A nanobody against an Lrp/AsnC family regulator

The starting design was a 119-residue nanobody that lay with its CDR3 along an exposed strand of the target, a predicted transcription regulator of the Lrp/AsnC family. All structures here were computed, and every effect on binding is a prediction drawn from them, with nothing measured.

Target sequence: MVTAFILMVTAAGKEREVMEKLLAMPEVKEAYVVYGEYDLVVKVETETLKDLDQFITEKIRRMPEIQMTSTMIAI

Starting nanobody: QVQLAETGGGLVQPGGARTLSCAASESIFRTYTMGWYRQAPGKPRELVAEITTGGSTKYGDSLKGRFTISRDNAANTVNLQMNNLAPEDTALYYCNADLREGLYAREYWGQGTQVTVSS

Modelled complex:
Amino acid sequence: MVTAFILMVTAAGKEREVMEKLLAMPEVKEAYVVYGEYDLVVKVETETLKDLDQFITEKIRRMPEIQMTSTMIAI
Amino acid sequence: QVQLAETGGGLVQPGGARTLSCAASESIFRTYTMGWYRQAPGKPRELVAEITTGGSTKYGDSLKGRFTISRDNAANTVNLQMNNLAPEDTALYYCNADLREGLYAREYWGQGTQVTVSS
């Protein structure tokens, strides 16, 4: 099992919309709108690193409201 | 603020050509794999082209060799030359910068520039 935290910046005013879309995905375990440099902190779990990469490429990159991500894999 | 800036969009006649440019800061340009993606109406955003810092390129499957990505080191830009444009190439074109280092990754997207190929 792989746990990752993805920090996101979204288009202005789209934070909750993006959060709600993310929470509907089975890989997403937690998502929060936050203050600071980022708009969202998202916790994801996948079985493998390959599955994490597929989640990013097939789901995250398809959402144009997301302008920046920073992904940190937990050890 | 804005980390990636796209220019070069607009209206193009069928069969025409156009060059898109993406400006980045020197630090992004020198360390990130840069690329172009596009999103046609009602479709998911798809890879058009990407180029590594070492100059290796990759293209989306549907482009039939009509598009070329290149780096301009003097301008800190990544350019997409598009030739023989057709109505199916109408889309919002996004610049992307992607860094992968071990257990860390970072990605930036531009706001997009519209290319419209008239029928």
């Amino acid at each position: 099992m792989v746990t990752a935290f993805i920090l996101m910046v979204t288009a202005a005013g789209k934070e909750r919309e993006v959060m709600e879309k993310l929470l509907a995905m089975p890989e997403v375990k937690e998502a929060y709108v936050v203050y600071g440099e980022y708009d969202l902190v998202v916790k994801v779990e996948t079985e493998t690193l390959k599955d994490l990469d597929q989640f990013i490429t097939e789901k995250i990159r398809r959402m144009p409201e997301i302008q920046m991500t920073s992904t940190m894999i937990a050890i | 603020q804005v980390q990636l800036a796209e220019t070069g969009g607009g209206l193009v006649q069928p069969g025409g050509a156009r060059t898109l440019s993406c400006a980045a800061s020197e630090s992004i340009f020198r360390t990130y794999t840069m690329g172009w993606y596009r999103q046609a109406p009602g479709k998911p955003r798809e890879l058009v082209a990407e180029i590594t810092t070492g100059g290796s390129t990759k293209y989306g499957d549907s482009l039939k060799g009509r598009f070329t990505i290149s780096r301009d080191n003097a301008a800190n830009t990544v350019n997409l030359q598009m030739n023989n444009l057709a109505p199916e190439d109408t889309a919002l074109y996004y610049c992307n910068a992607d860094l992968r280092e071990g257990l860390y990754a970072r990605e930036y997207w531009g706001q997009g520039t519209q290319v419209t190929v008239s029928s």

Numbering runs sequentially along each chain and follows no antibody scheme. The backbones of binder residues L103, A105, E107 and W109 hydrogen-bonded to those of target residues I73, T71, T69 and Q67, respectively, as neighboring strands do in a sheet. Beside this ladder, R61 projected from a target helix, forming salt bridges with the binder's D98 and E107, a hydrogen bond with its Y37 and a packing contact with its W109. The binder's R100 paired with target D53 but also lay near the like charge of R61. Framework residues P44 and R45 rested against target R62 and P64.

The first candidate was D98N in CDR3, and on this prediction it would make binding much stronger. The aspartate had formed a salt bridge with target R61, whereas the neutral asparagine, nearly identical in size, simply rested against it. Losing a salt bridge hardly explains a gain. Possibly, with binder E107 already pairing with that arginine, a second carboxylate cost more to strip of water than it returned. This design became the template, meaning the best so far and the base for further swaps.

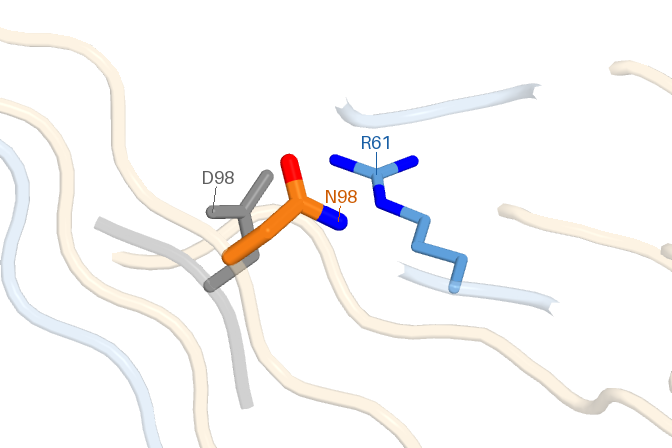
D98N beside target R61, with the old side chain in gray, the new one in orange and the target in blue. Dashes in these pictures mark polar contacts in a single prediction; the discussion ignores those that don't recur across predictions.

Against the target, the R100F/L103E/R106W candidate was predicted to perform on par with the template, which stayed in place. F100 gave up the salt bridge to target D53 and leaned on I73. E103 kept its backbone bond to target I73 and its packing against I75, though it no longer packed against I73. W106 settled on target S70, which the arginine had only grazed. New aromatic contacts may have offset the losses, but the swaps could not be weighed separately.

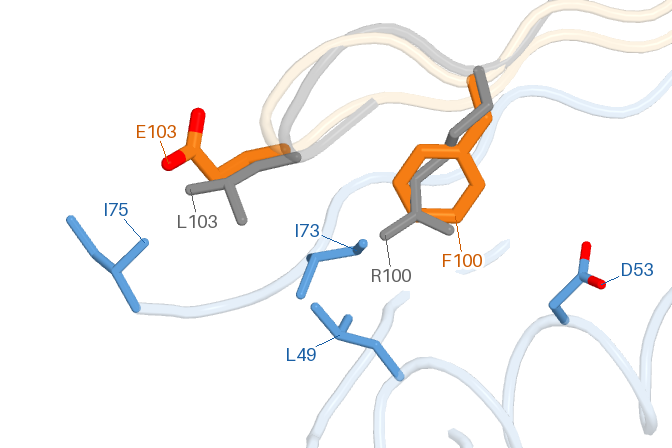
L103E and R100F with target L49, D53, I73 and I75.

The binder bearing Y104F/R106G/E107T was modeled to engage the target far less tightly than the template did. It adopted a different pose. Position 104 moved from target M72 to E30 and Y32, G106 merely brushed L23, K29 and E30, and T107 made a backbone bond to K29. The glutamate's hold on target R61 and T69 was gone. That loss may have released the strand, with the flexibility of glycine perhaps contributing.

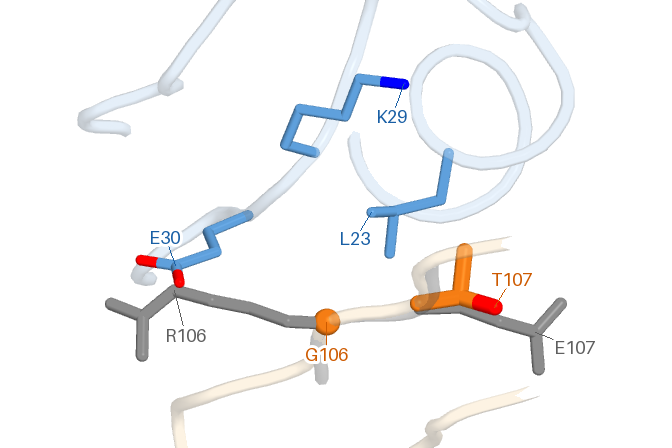
E107T and R106G near target L23, K29 and E30, with the old binder laid onto the new pose.

E107V, a single swap, rendered the binder far less potent in the prediction. The glutamate had lain against target R61, paired with its charge and bonded through the backbone to T69. With valine, the binder could not be placed reliably, so there were no new contacts to read. Valine generally suits a strand, which suggests that the missing carboxylate mattered more here than strand preference.

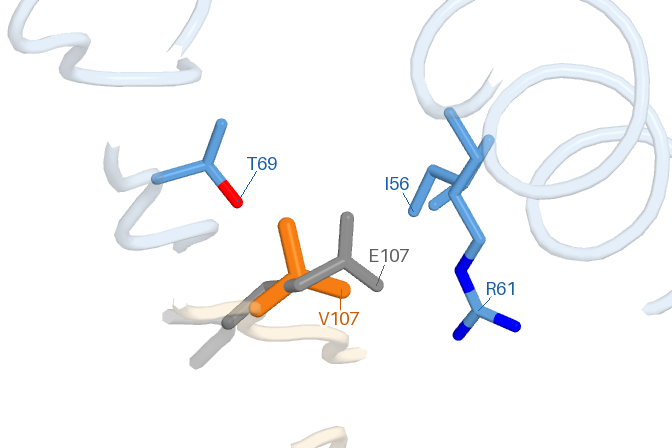
E107V laid onto the earlier pose, with target I56, R61 and T69.

The candidate bearing L103G/R106S/Y108H underperformed the template by a wide computed margin. G103 retained the backbone bond to target I73 but had no side chain to cover I73 and I75 as leucine had. The other contacts changed little, with S106 only skimming target T69 and H108 still resting on M68. Uncovering the two isoleucines and loosening the loop is a plausible cause, although the glycine was not tested alone.

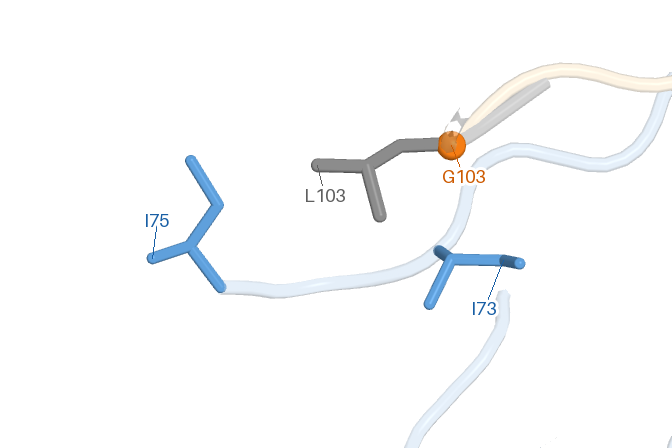
L103G opposite target I73 and I75.

With R100L, predicted engagement with the target faded sharply. The arginine had reached target D53 to form a salt bridge, while leucine found no lasting partner. Because this swap stood alone, it suggested that the charge pair was worth a good deal. The earlier F100 candidate had lost the same pair without falling behind, but it had gained other contacts that may have compensated.

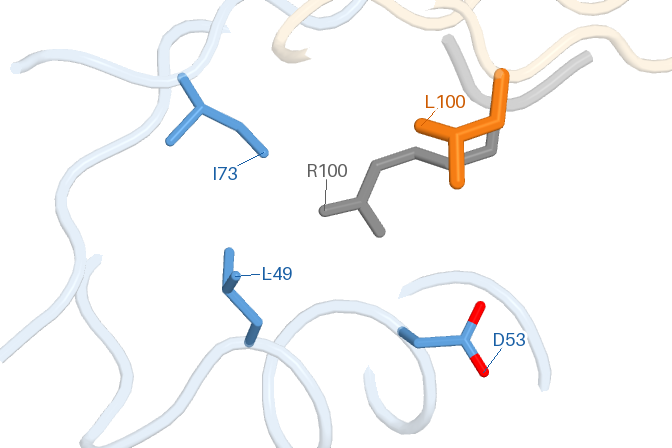
R100L with target L49, D53 and I73.

Next came G102S/L103F/E107G, which on this prediction would make binding much weaker. In the template, G102 had lightly touched target I73, L103 had covered I73 and I75, and E107 had held R61 and T69. The candidate yielded no trustworthy pose. Given the valine result, removing the glutamate might have been sufficient, so little could be concluded about the other two swaps.

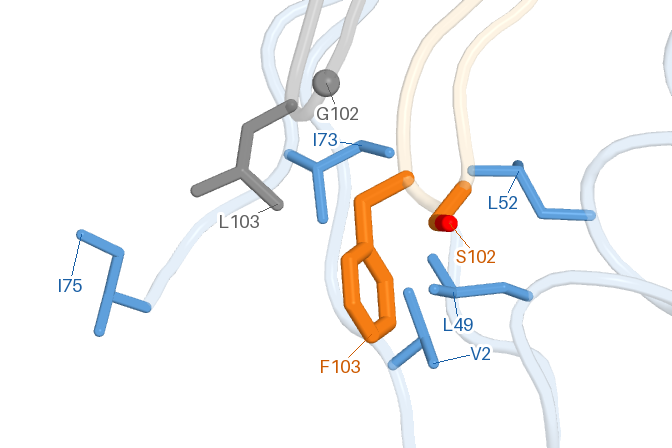
L103F and G102S laid onto the earlier pose, with target V2, L49, L52, I73 and I75.

The E107Y candidate performed far worse than the template in the calculation. Again no dependable arrangement replaced the contacts with target R61 and T69. Tyrosine can stack against arginine, but it is bulky and uncharged, and it apparently could not stand in for an acid at this site.

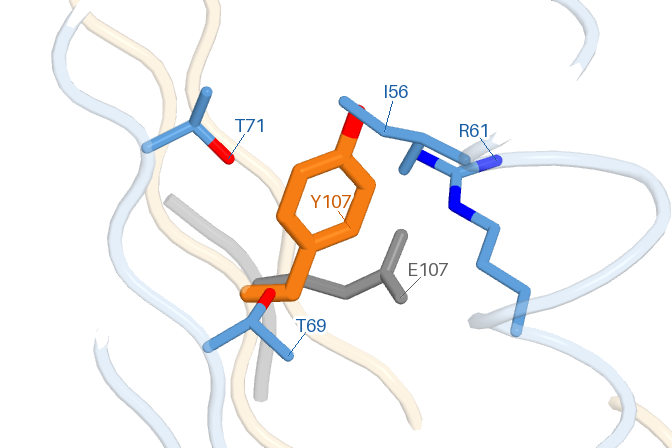
E107Y with target I56, R61, T69 and T71.

The binder carrying R100H/L103F/Y108M was expected to hold the target much less tightly than the template did. H100 lost the salt bridge to target D53 and made no stable contact in its place. F103 kept both its backbone bond and its packing with target I73 but lost I75, while M108 remained on M68. Farther away, binder R45 stopped packing against target R62. The pattern at position 100 echoed R100L, though any of these losses could have contributed.

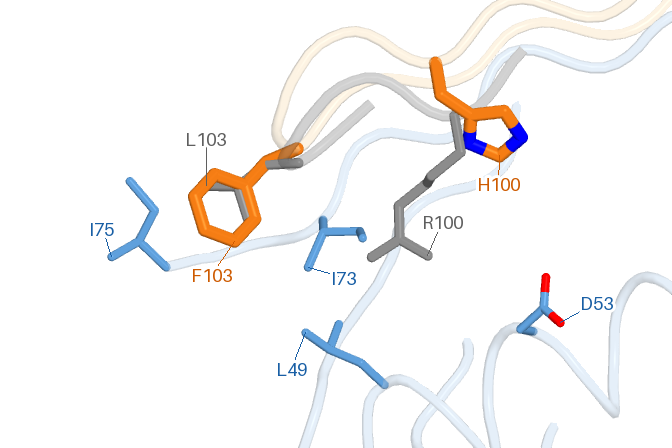
L103F and R100H with target L49, D53, I73 and I75.

N98R made the binder much less potent, as modeled. The asparagine had sat against target R61, and with arginine there the complex had no reliable pose. A long, positive side chain would probably crowd and repel R61. Of the acidic, neutral and basic residues seen at position 98, the small neutral one fared best.

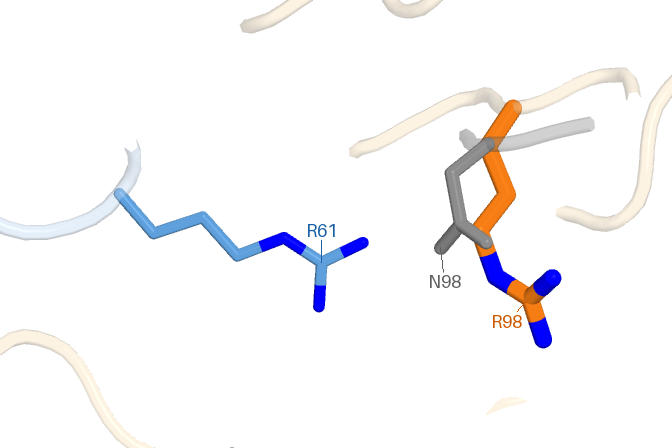
N98R beside target R61.

The candidate bearing E107T alone was predicted to fall far short of the template. The glutamate's contacts with target R61 and T69 gave way to no well-defined complex, so a small polar side chain seemed no better a substitute than valine. This also showed that the threonine could have accounted for the poor result of Y104F/R106G/E107T without help from its companions.

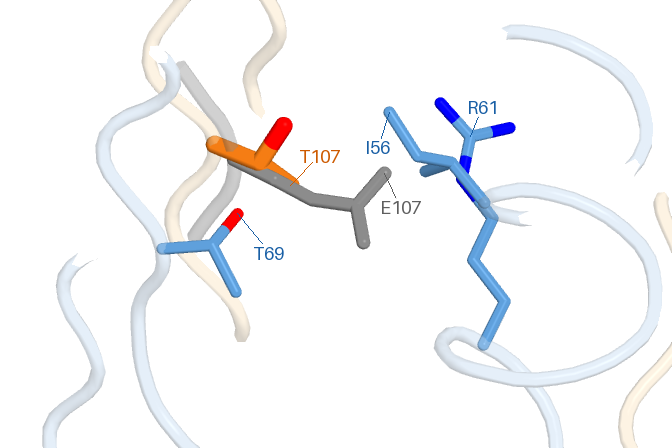
E107T with target I56, R61 and T69.

With Y108E, computed engagement remained about steady, and the template was kept. Glutamate lay against target M68 just as tyrosine had. Side chains alternate sides along a strand, so position 108 should point away from its demanding neighbor at 107, which may be why it tolerated such different chemistry.

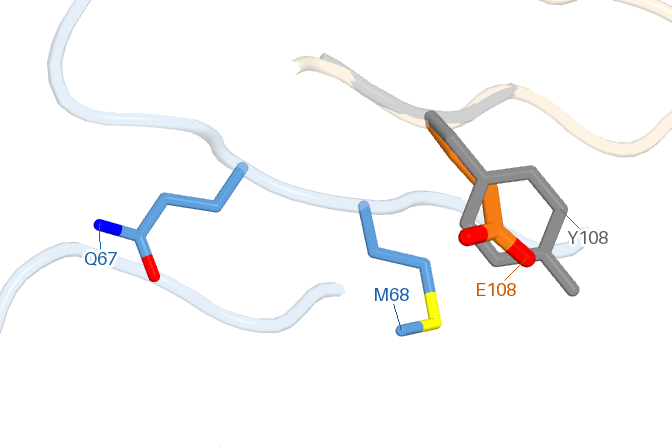
Y108E with target Q67 and M68.

The prediction for E107D was stronger binding, and it became the template, carrying D98N with it. Aspartate preserved the packing and salt bridge with target R61 and the backbone bond to T69. Since the contacts were of the same kinds, they did not explain the gain. A side chain shorter by one methylene may position the charge better or lose less freedom on binding. Alongside the valine, tyrosine and threonine results, this pointed to a need for negative charge here.

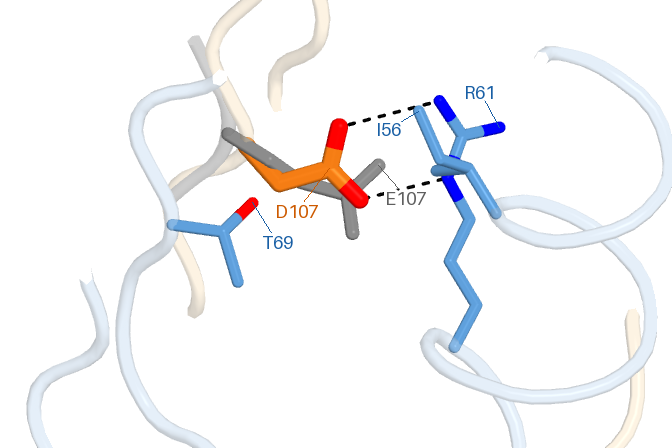
E107D with target I56, R61 and T69.

Against the target, R100K/Y104W/A105I was predicted to perform worse than the new template. K100 maintained the salt bridge to target D53. W104 rested on target M72 in place of the hydrogen bond that tyrosine made to S70 in this template, and I105 added contact with I56 while keeping its backbone bond to T71. The contacts gave no clear cause. The larger side chains may have fitted awkwardly, or lysine may have been a poorer partner for D53.

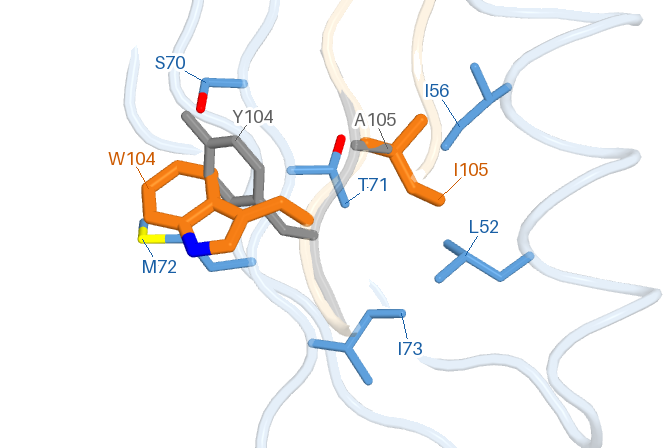
A105I and Y104W with target L52, I56, S70, T71, M72 and I73.

The binder bearing A105N engaged the target far less tightly than the template, according to the model. The backbone bond to target T71 survived, but binder R100 now lay close to the positive charge of target R61. Alanine probably fits a confined space between the target's strand and helix, where a larger polar group could disturb the neighboring charge pairs.

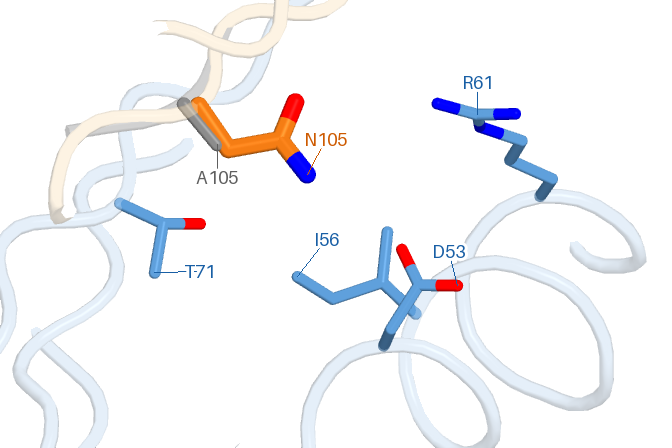
A105N with target D53, I56, R61 and T71.

The candidate bearing Y104F/R106E/Y108L outperformed the template in predicted binding and replaced it. F104 lost the hydroxyl that had bonded to target S70 and packed against that serine instead. E106 supplied a hydrogen bond to S70, where arginine had made only glancing contact, and L108 kept the contact with target M68. This rearrangement around S70 may have helped, as may leucine's fit against methionine, but no swap could be credited individually.

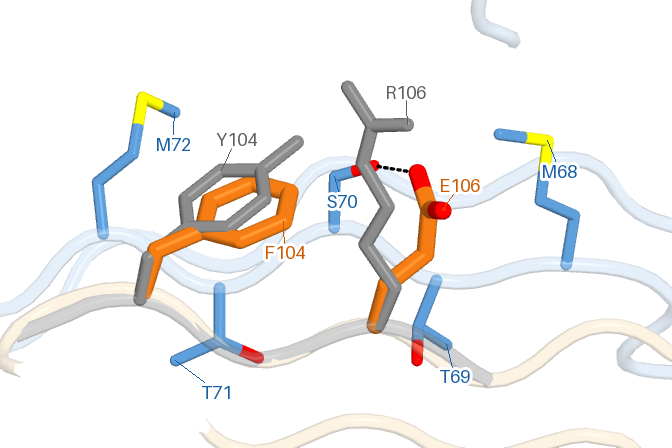
R106E and Y104F along target M68, T69, S70, T71 and M72.

That design, D98N/Y104F/R106E/E107D/Y108L relative to the start, was the best overall. It was predicted to bind far better than the starting nanobody, and its interface was modeled with confidence.

Final nanobody: QVQLAETGGGLVQPGGARTLSCAASESIFRTYTMGWYRQAPGKPRELVAEITTGGSTKYGDSLKGRFTISRDNAANTVNLQMNNLAPEDTALYYCNANLREGLFAEDLWGQGTQVTVSS

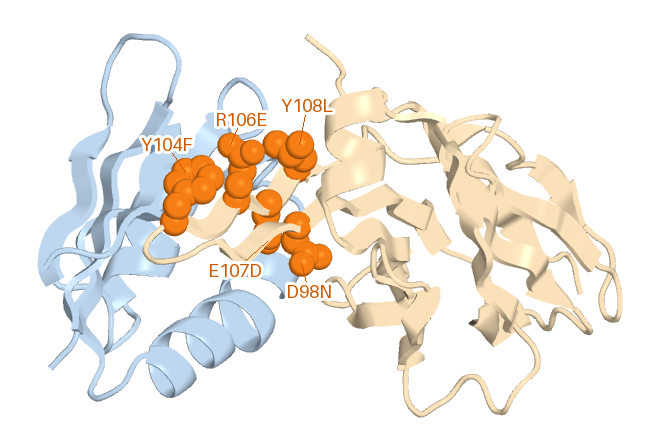
The whole final complex, with the target in pale blue, the binder in pale orange and the side chains that differ from the start as orange spheres.

For this target, the predictions favored a binder that pairs its backbone at 103, 105, 107 and 109 with the strand from Q67 to I73 while surrounding R61. The clearest preference was for an acid at binder position 107, with aspartate ahead of glutamate, accompanied by a neutral asparagine at 98. Framework Y37 and W109 completed the site around target R61, and Q39, P44 and R45 met the stretch around R62 and P64, though none of these was varied. The predictions also favored arginine at 100 to reach target D53, a small alanine at 105 and, less certainly, leucine at 103 to cover target I73 and I75.

Binder positions 104, 106 and 108 appeared to allow more freedom, and phenylalanine, glutamate and leucine made the best combination seen against target S70 and M68. The changes to avoid, on these predictions, were removing the negative charge at 107, putting arginine at 98 or asparagine at 105, and giving up the contacts at 100 or 103 with nothing to replace them.